Researcher: The target is prephenate dehydratase from Lactobacillaceae, possibly a single domain of it: MQIHTLGPKTTDSYNAYQYACQHLEGVRKYDVSLHPSFQDIYAKLDQYHGDLFLVPVAYRNSDGTNWTDNNLIFGQQLSIVNCFHLPLRTMVLVQNKNCQNGRSIIHPSTIGILNNCLPTIDTQKIKFVTSKPLALSTFLEQHFQFGIFSYGDFEPHDTDQYQILTRLNPHMIWCLYQIK

The starting antibody Fv, with heavy and light chains each numbered sequentially, is: VH: EVKLHQSGAELVNPGASVKISCKAPGYTSNLSVFEWVKQRPGHGLEWIGEIMTILEILNYNEKFKDKATFTADTSSNTAYMQLSSLTSDDSAVYYCAKPNIRYWGQGTTVTVSS VL: DIELTQSPSSMYASLGERVTITCKASQDVDNFLNWFQQKPGKSPKTLIYHASKLKDGVPSRFSGSGSGQDYSLIISSLEFEDMGIYYCLQLRGKTDTFGGGTKLELK

Modeller: All structures and binding outcomes here are computational estimates, and none has been measured.

Researcher: Is light Asp30→Glu bad news for binding?

Modeller: Yes, predicted binding suffers, and the starting design stays. Light Asp30, in CDR-L1, has no stable contact with the target, yet the longer glutamate leaves the complex without a reliable modelled arrangement. The contacts don't explain why.

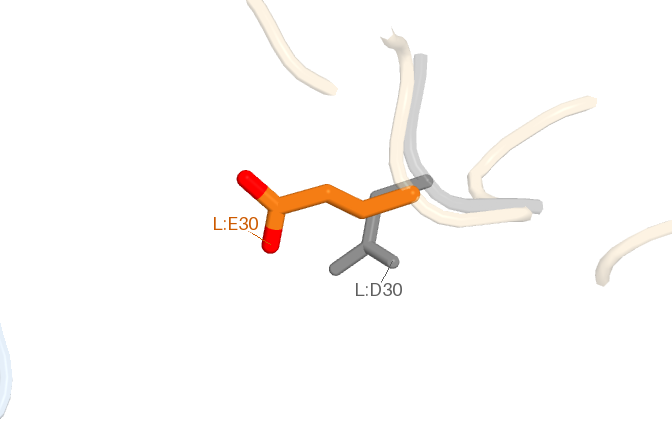
Light Asp30→Glu, with the old side chain gray and the new one orange; target residues, blue in these close-ups, are too distant to appear here. In every panel, a dashed line is a polar contact in that particular model; a bond that most other predictions lack is treated as absent in the text.

Researcher: What would you expect heavy Asn30→Arg / heavy Arg102→Lys / light Thr95→Ile to do to binding?

Modeller: Probably strengthen it, so this becomes the working design. In CDR-H1, heavy Arg30 keeps the asparagine's packing against target Val81 and reaches far enough to hydrogen-bond with target Gln178. The other two positions, in CDR-H3 and CDR-L3, make no lasting contact before or after. The new bond may help, but no mutation can be credited separately.

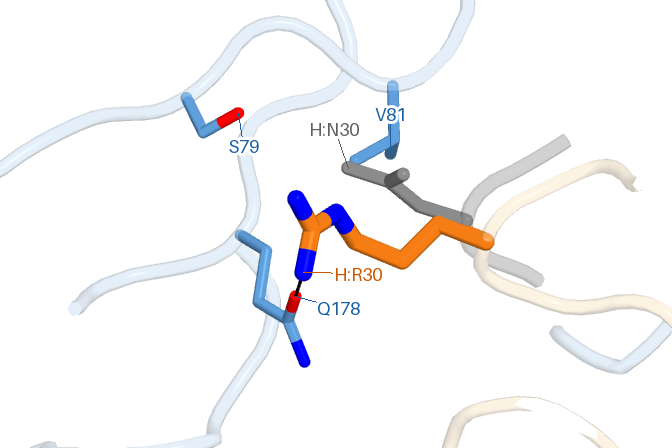
Heavy Asn30→Arg with target Ser79, Val81 and Gln178.

Researcher: Does light Phe32→Leu strengthen the binder's hold?

Modeller: No, predicted binding gets much weaker, and light Phe32 stays. Its CDR-L1 ring rests against Cys21 and Arg28 of the target, whereas the leucine design finds no dependable placement. Leucine is also hydrophobic, so the ring's broad, flat face is probably what matters.

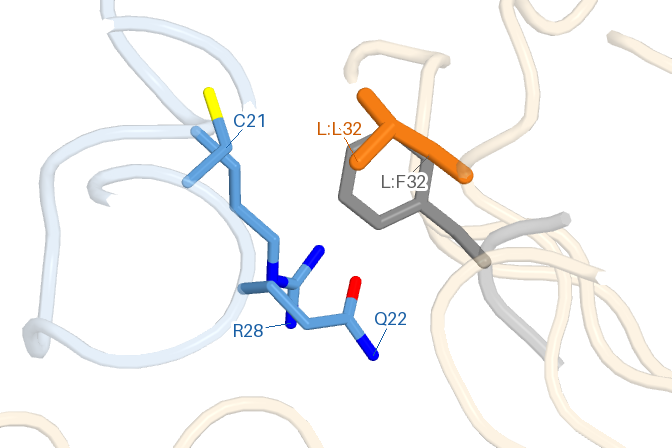
Light Phe32→Leu with target Cys21, Gln22 and Arg28.

Researcher: Would heavy Ile57→Arg be a step backward?

Modeller: No, a predicted step forward, and it joins the working design. In CDR-H2, isoleucine touches only target Met1. Arginine keeps that contact, lies against target Tyr30 and hydrogen-bonds to the backbone of target Lys29, suggesting that length and a donor tip both suit this spot. CDR-H1 contacts shift too: heavy Arg30 bonds to target Ser79, and heavy Leu31 trades target Leu52 for Leu24 and Asn82.

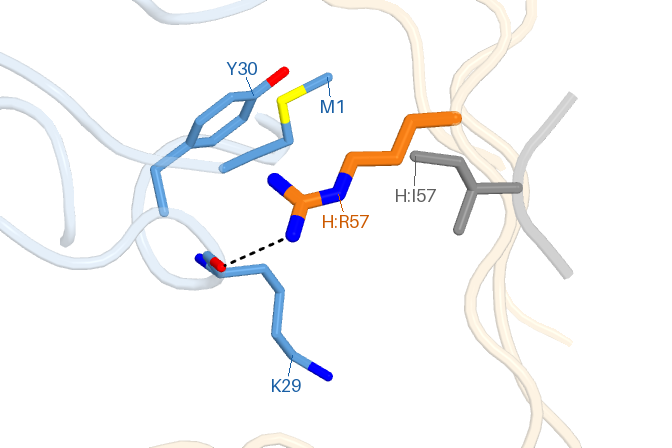
Heavy Ile57→Arg with target Met1, Lys29 and Tyr30.

Researcher: Is heavy Arg57→Tyr / heavy Pro99→Ser / light Lys53→Pro bad news?

Modeller: Yes, modelled binding suffers, so the working design stands. Heavy Tyr57 retains target Met1 but loses Tyr30 and the Lys29 backbone bond. In CDR-H3, heavy Ser99 replaces proline's packing on target Glu25 with a backbone hydrogen bond. Light position 53, in CDR-L2, only grazes the target either way. Losing the arginine is a plausible cause, though the mutations aren't separated.

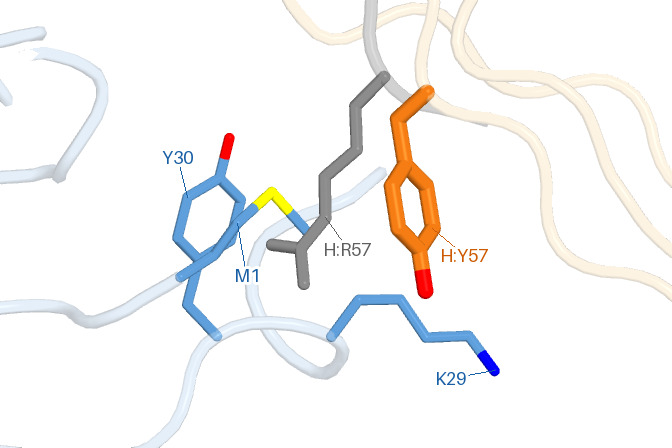
Heavy Arg57→Tyr with target Met1, Lys29 and Tyr30.

Researcher: What should heavy Glu35→Trp / heavy Glu50→Lys / light Leu91→Asp do to binding?

Modeller: Probably weaken it greatly, so none is kept. Heavy Glu35 in CDR-H1 and heavy Glu50 in CDR-H2 form salt bridges with target Arg28 and Lys29, respectively. Light Leu91, in CDR-L3, packs against that arginine and bonds to it through its own backbone. The mutant has no trustworthy docked arrangement. Removing both acids and putting a lysine near positive target residues looks costly, but the blame can't be divided.

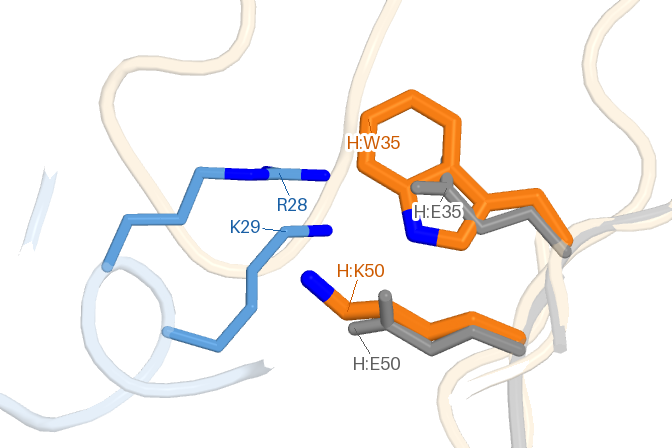
Heavy Glu50→Lys and heavy Glu35→Trp, laid onto the earlier design's pose, with target Arg28 and Lys29.

Researcher: Does heavy Arg57→Val tighten the hold?

Modeller: No, predicted binding gets weaker, and arginine stays. Valine just brushes target Met1, with neither the Tyr30 packing nor the Lys29 backbone bond, and heavy Leu31 loses several contacts as well. As with isoleucine, a short branched side chain seems to lack the reach and the donor needed here.

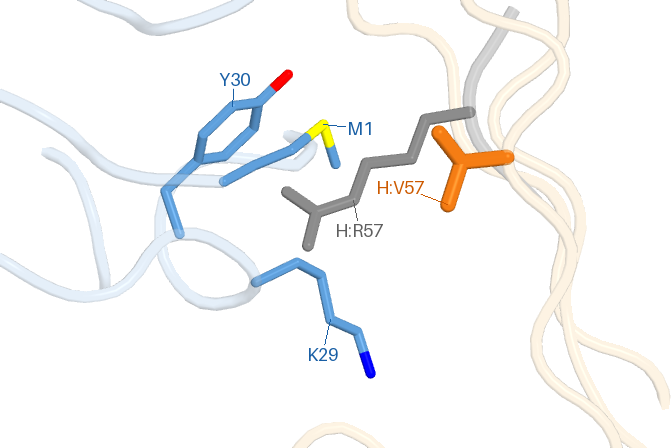
Heavy Arg57→Val with target Met1, Lys29 and Tyr30.

Researcher: Would light Asp96→Tyr be a step backward?

Modeller: Yes, computed binding worsens sharply, so it is dropped. From CDR-L3, light Asp96 forms salt bridges with both Arg28 and Lys29 of the target. Tyrosine still hydrogen-bonds to both and packs against the arginine, but it is neutral, and some heavy CDR-H1 contacts fall away. Hydrogen bonds apparently can't replace a negative charge beside this positive pair.

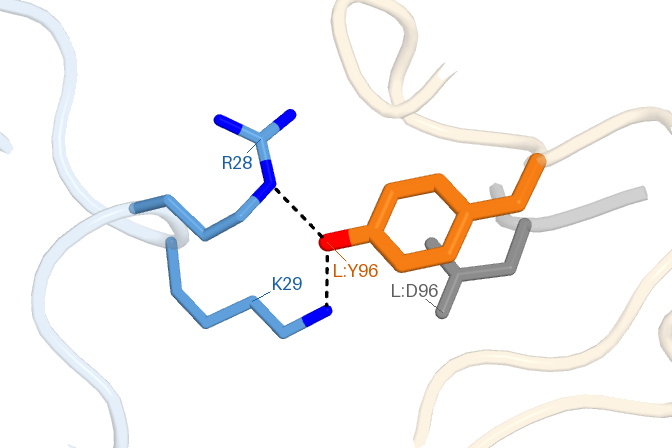
Light Asp96→Tyr with target Arg28 and Lys29.

Researcher: Is heavy Arg30→Pro / heavy Arg57→Ile / heavy Asn100→Glu bad news for binding?

Modeller: Yes, binding is predicted to suffer, and the working design is unchanged. Heavy Pro30 keeps target Val81 but loses the Ser79 bond, while heavy Ile57 scarcely reaches target Met1. In CDR-H3, heavy Glu100 turns asparagine's hydrogen bond with target Arg28 into a salt bridge and bonds to the target's Gly26 backbone, but sits near negative Glu25. Its own effect is unclear, since the design also reverses the favorable mutation at heavy 57.

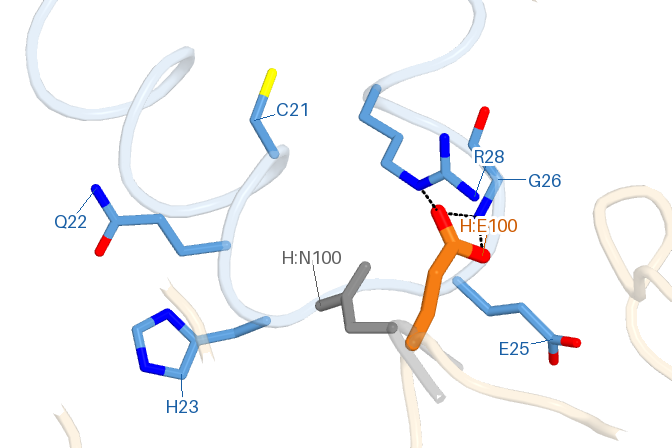
Heavy Asn100→Glu with target residues including Glu25, Gly26 and Arg28.

Researcher: What do you expect from heavy Val33→Ile / light Leu91→Gln / light Lys94→Glu?

Modeller: Probably far weaker binding, with no convincing modelled complex, so all are discarded. Heavy Val33, in CDR-H1, packs against target Glu25 and bonds to it through its backbone. Light Leu91 lies against target Arg28, and light Lys94, in CDR-L3, bonds with target Lys29 and pairs with Asp31. Reversing that lysine's charge could repel the aspartate, though extra bulk at heavy 33 or polarity at light 91 might also contribute.

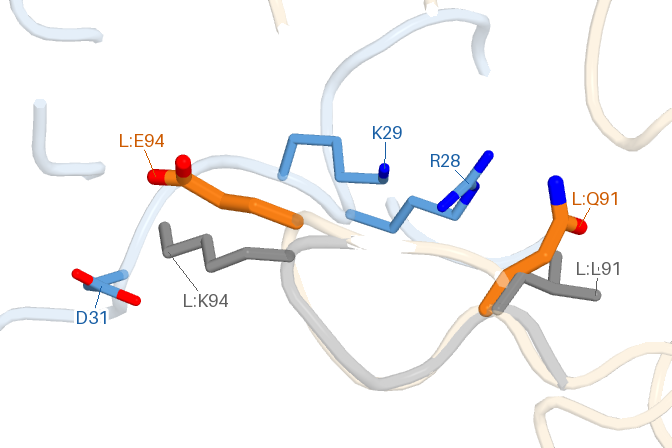
Light Lys94→Glu and light Leu91→Gln, laid onto the earlier design's pose, with target Arg28, Lys29 and Asp31.

Researcher: Does heavy Leu31→Thr strengthen the hold on the target?

Modeller: No, predicted binding falls steeply, and leucine stays. This CDR-H1 residue nestles among target Leu24, Glu25, Val81, Asn82 and Leu176, where a loop meets strands. Threonine gains a hydrogen bond to the Glu25 backbone but packs only against Val81. It is probably too small and polar to fill this largely hydrophobic patch.

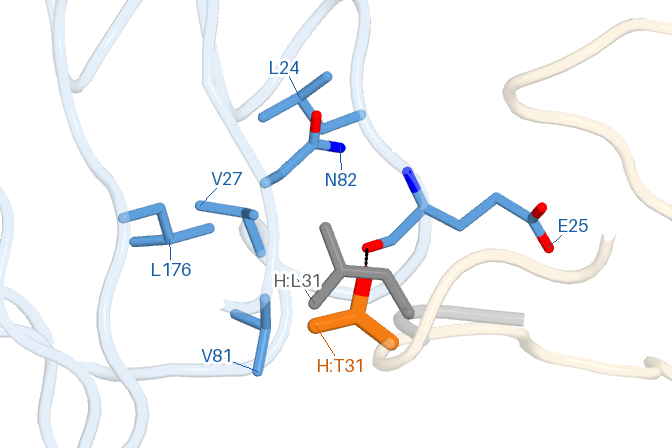
Heavy Leu31→Thr with target residues including Leu24, Glu25, Val81, Asn82 and Leu176.

Researcher: Would heavy Leu31→Lys be a step backward?

Modeller: Yes, a large one in the predictions, so it isn't kept. Lysine holds none of leucine's contacts, and neighboring heavy Arg30 lets go of target Ser79 and Val81. Lysine has length, but burying its charge would be costly. Together with threonine, it suggests this patch needs nonpolar bulk.

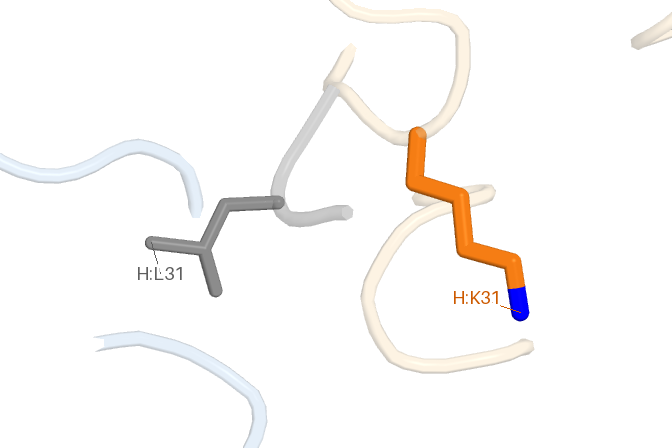
Heavy Leu31→Lys, with the old binder laid onto the new pose and no target residue near enough to draw.

Researcher: Is heavy Pro99→Glu bad news?

Modeller: No, good news: predicted binding rises, and the working design takes it on. Heavy Glu99 packs against target Glu25, as proline does, and adds a hydrogen bond from its backbone, which has the amide hydrogen that proline lacks. That may outweigh the closeness of the two negative charges. Serine makes a backbone bond too, without the packing, but its accompanying mutations prevent a clean comparison.

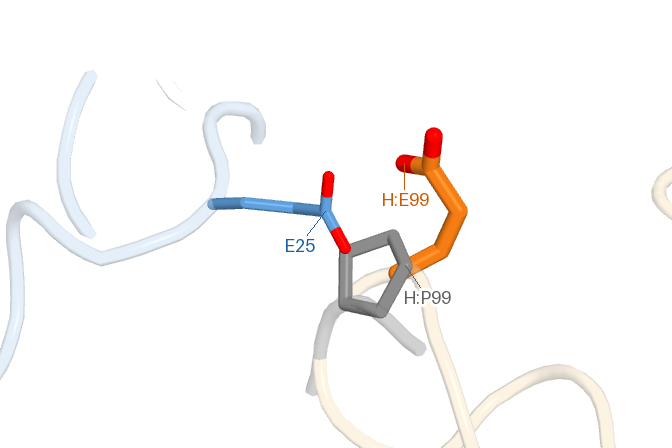
Heavy Pro99→Glu with target Glu25.

Researcher: What would heavy Val33→Lys do to binding strength?

Modeller: Probably reduce it greatly, so valine stays. Lysine touches target Glu25 and Gly26, but loses valine's backbone bond to Glu25 and brings positive charge near target Arg28. Heavy Glu99 also stops packing against Glu25. This position seems to need a compact, uncharged residue, despite the acid nearby.

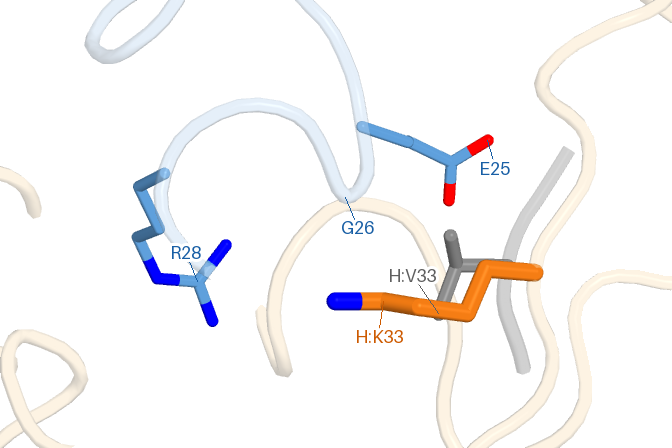
Heavy Val33→Lys with target Glu25, Gly26 and Arg28.

Researcher: Does light His50→Leu / light Leu91→Tyr / light Lys94→Thr strengthen the hold?

Modeller: No, modelled binding gets weaker, and none carries forward. In CDR-L2, light Leu50 still touches target Gln22 but cannot make histidine's hydrogen bond. Light Tyr91 preserves leucine's contacts with target Arg28. Light Thr94 keeps the backbone bond to target Lys29 but loses the Asp31 salt bridge, and heavy Glu35 loses its bridge to Arg28. These polar losses may jointly explain the decline.

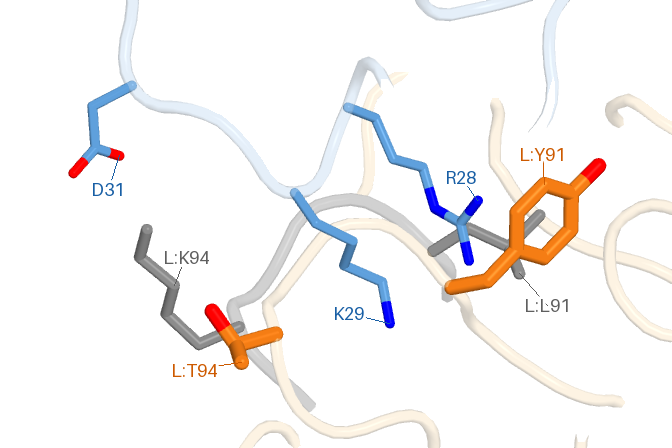
Light Leu91→Tyr and light Lys94→Thr with target Arg28, Lys29 and Asp31.

Researcher: Would heavy Met52→Ile be a step backward?

Modeller: Yes, predicted binding worsens, so methionine stays. From CDR-H2 it lies against target Gly26 and Tyr30, whereas isoleucine only skims Gly26, and heavy CDR-H1 contacts rearrange. Methionine's longer, flexible chain probably follows this loop better than a branched one.

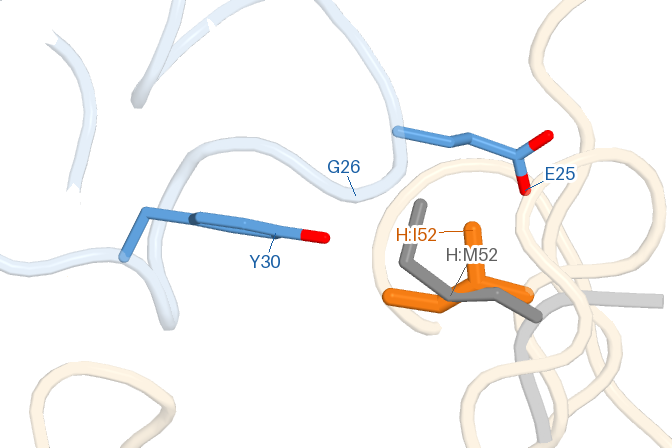
Heavy Met52→Ile with target Glu25, Gly26 and Tyr30.

Researcher: Which design comes out best overall?

Modeller: The one carrying heavy Asn30→Arg / heavy Ile57→Arg / heavy Pro99→Glu / heavy Arg102→Lys / light Thr95→Ile. It is predicted to bind far better than the start, with a confidently modelled interface: VH: EVKLHQSGAELVNPGASVKISCKAPGYTSRLSVFEWVKQRPGHGLEWIGEIMTILERLNYNEKFKDKATFTADTSSNTAYMQLSSLTSDDSAVYYCAKENIKYWGQGTTVTVSS VL: DIELTQSPSSMYASLGERVTITCKASQDVDNFLNWFQQKPGKSPKTLIYHASKLKDGVPSRFSGSGSGQDYSLIISSLEFEDMGIYYCLQLRGKIDTFGGGTKLELK

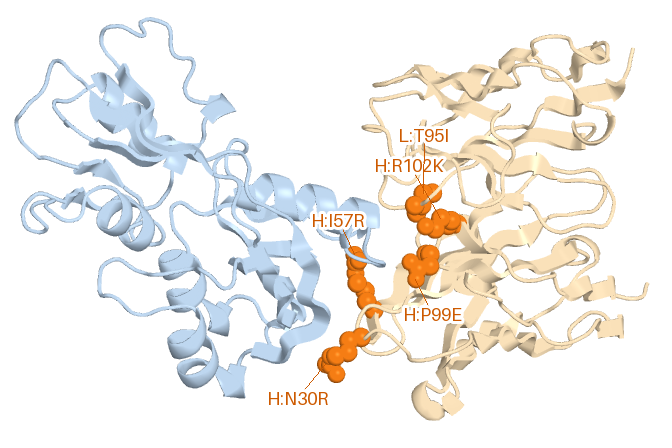
The final complex, with the target pale blue, the binder pale orange and side chains that differ from the start as orange spheres.

Researcher: What does this target want from a binder?

Modeller: The predictions favor negative charge around target Arg28 and Lys29, supplied by heavy Glu35, heavy Glu50 and especially light Asp96. Heavy Lys98 and light Lys94 complement target Glu25 and Asp31, and heavy Val33 and Glu99 hold Glu25 through backbone bonds and packing.

They also favor nonpolar bulk at heavy 31 against target Leu24, Val81 and Leu176, an aromatic ring at light 32 beside target Cys21, and flexible methionine at heavy 52. Long hydrogen-bond donors suit heavy 57 and, less certainly, heavy 30.

They disfavor polar residues at heavy 31, lysine at heavy 33, short branched side chains at heavy 52 or 57, and giving up salt bridges for neutral contacts. Even light Asp30, with no stable target contact, is best left alone.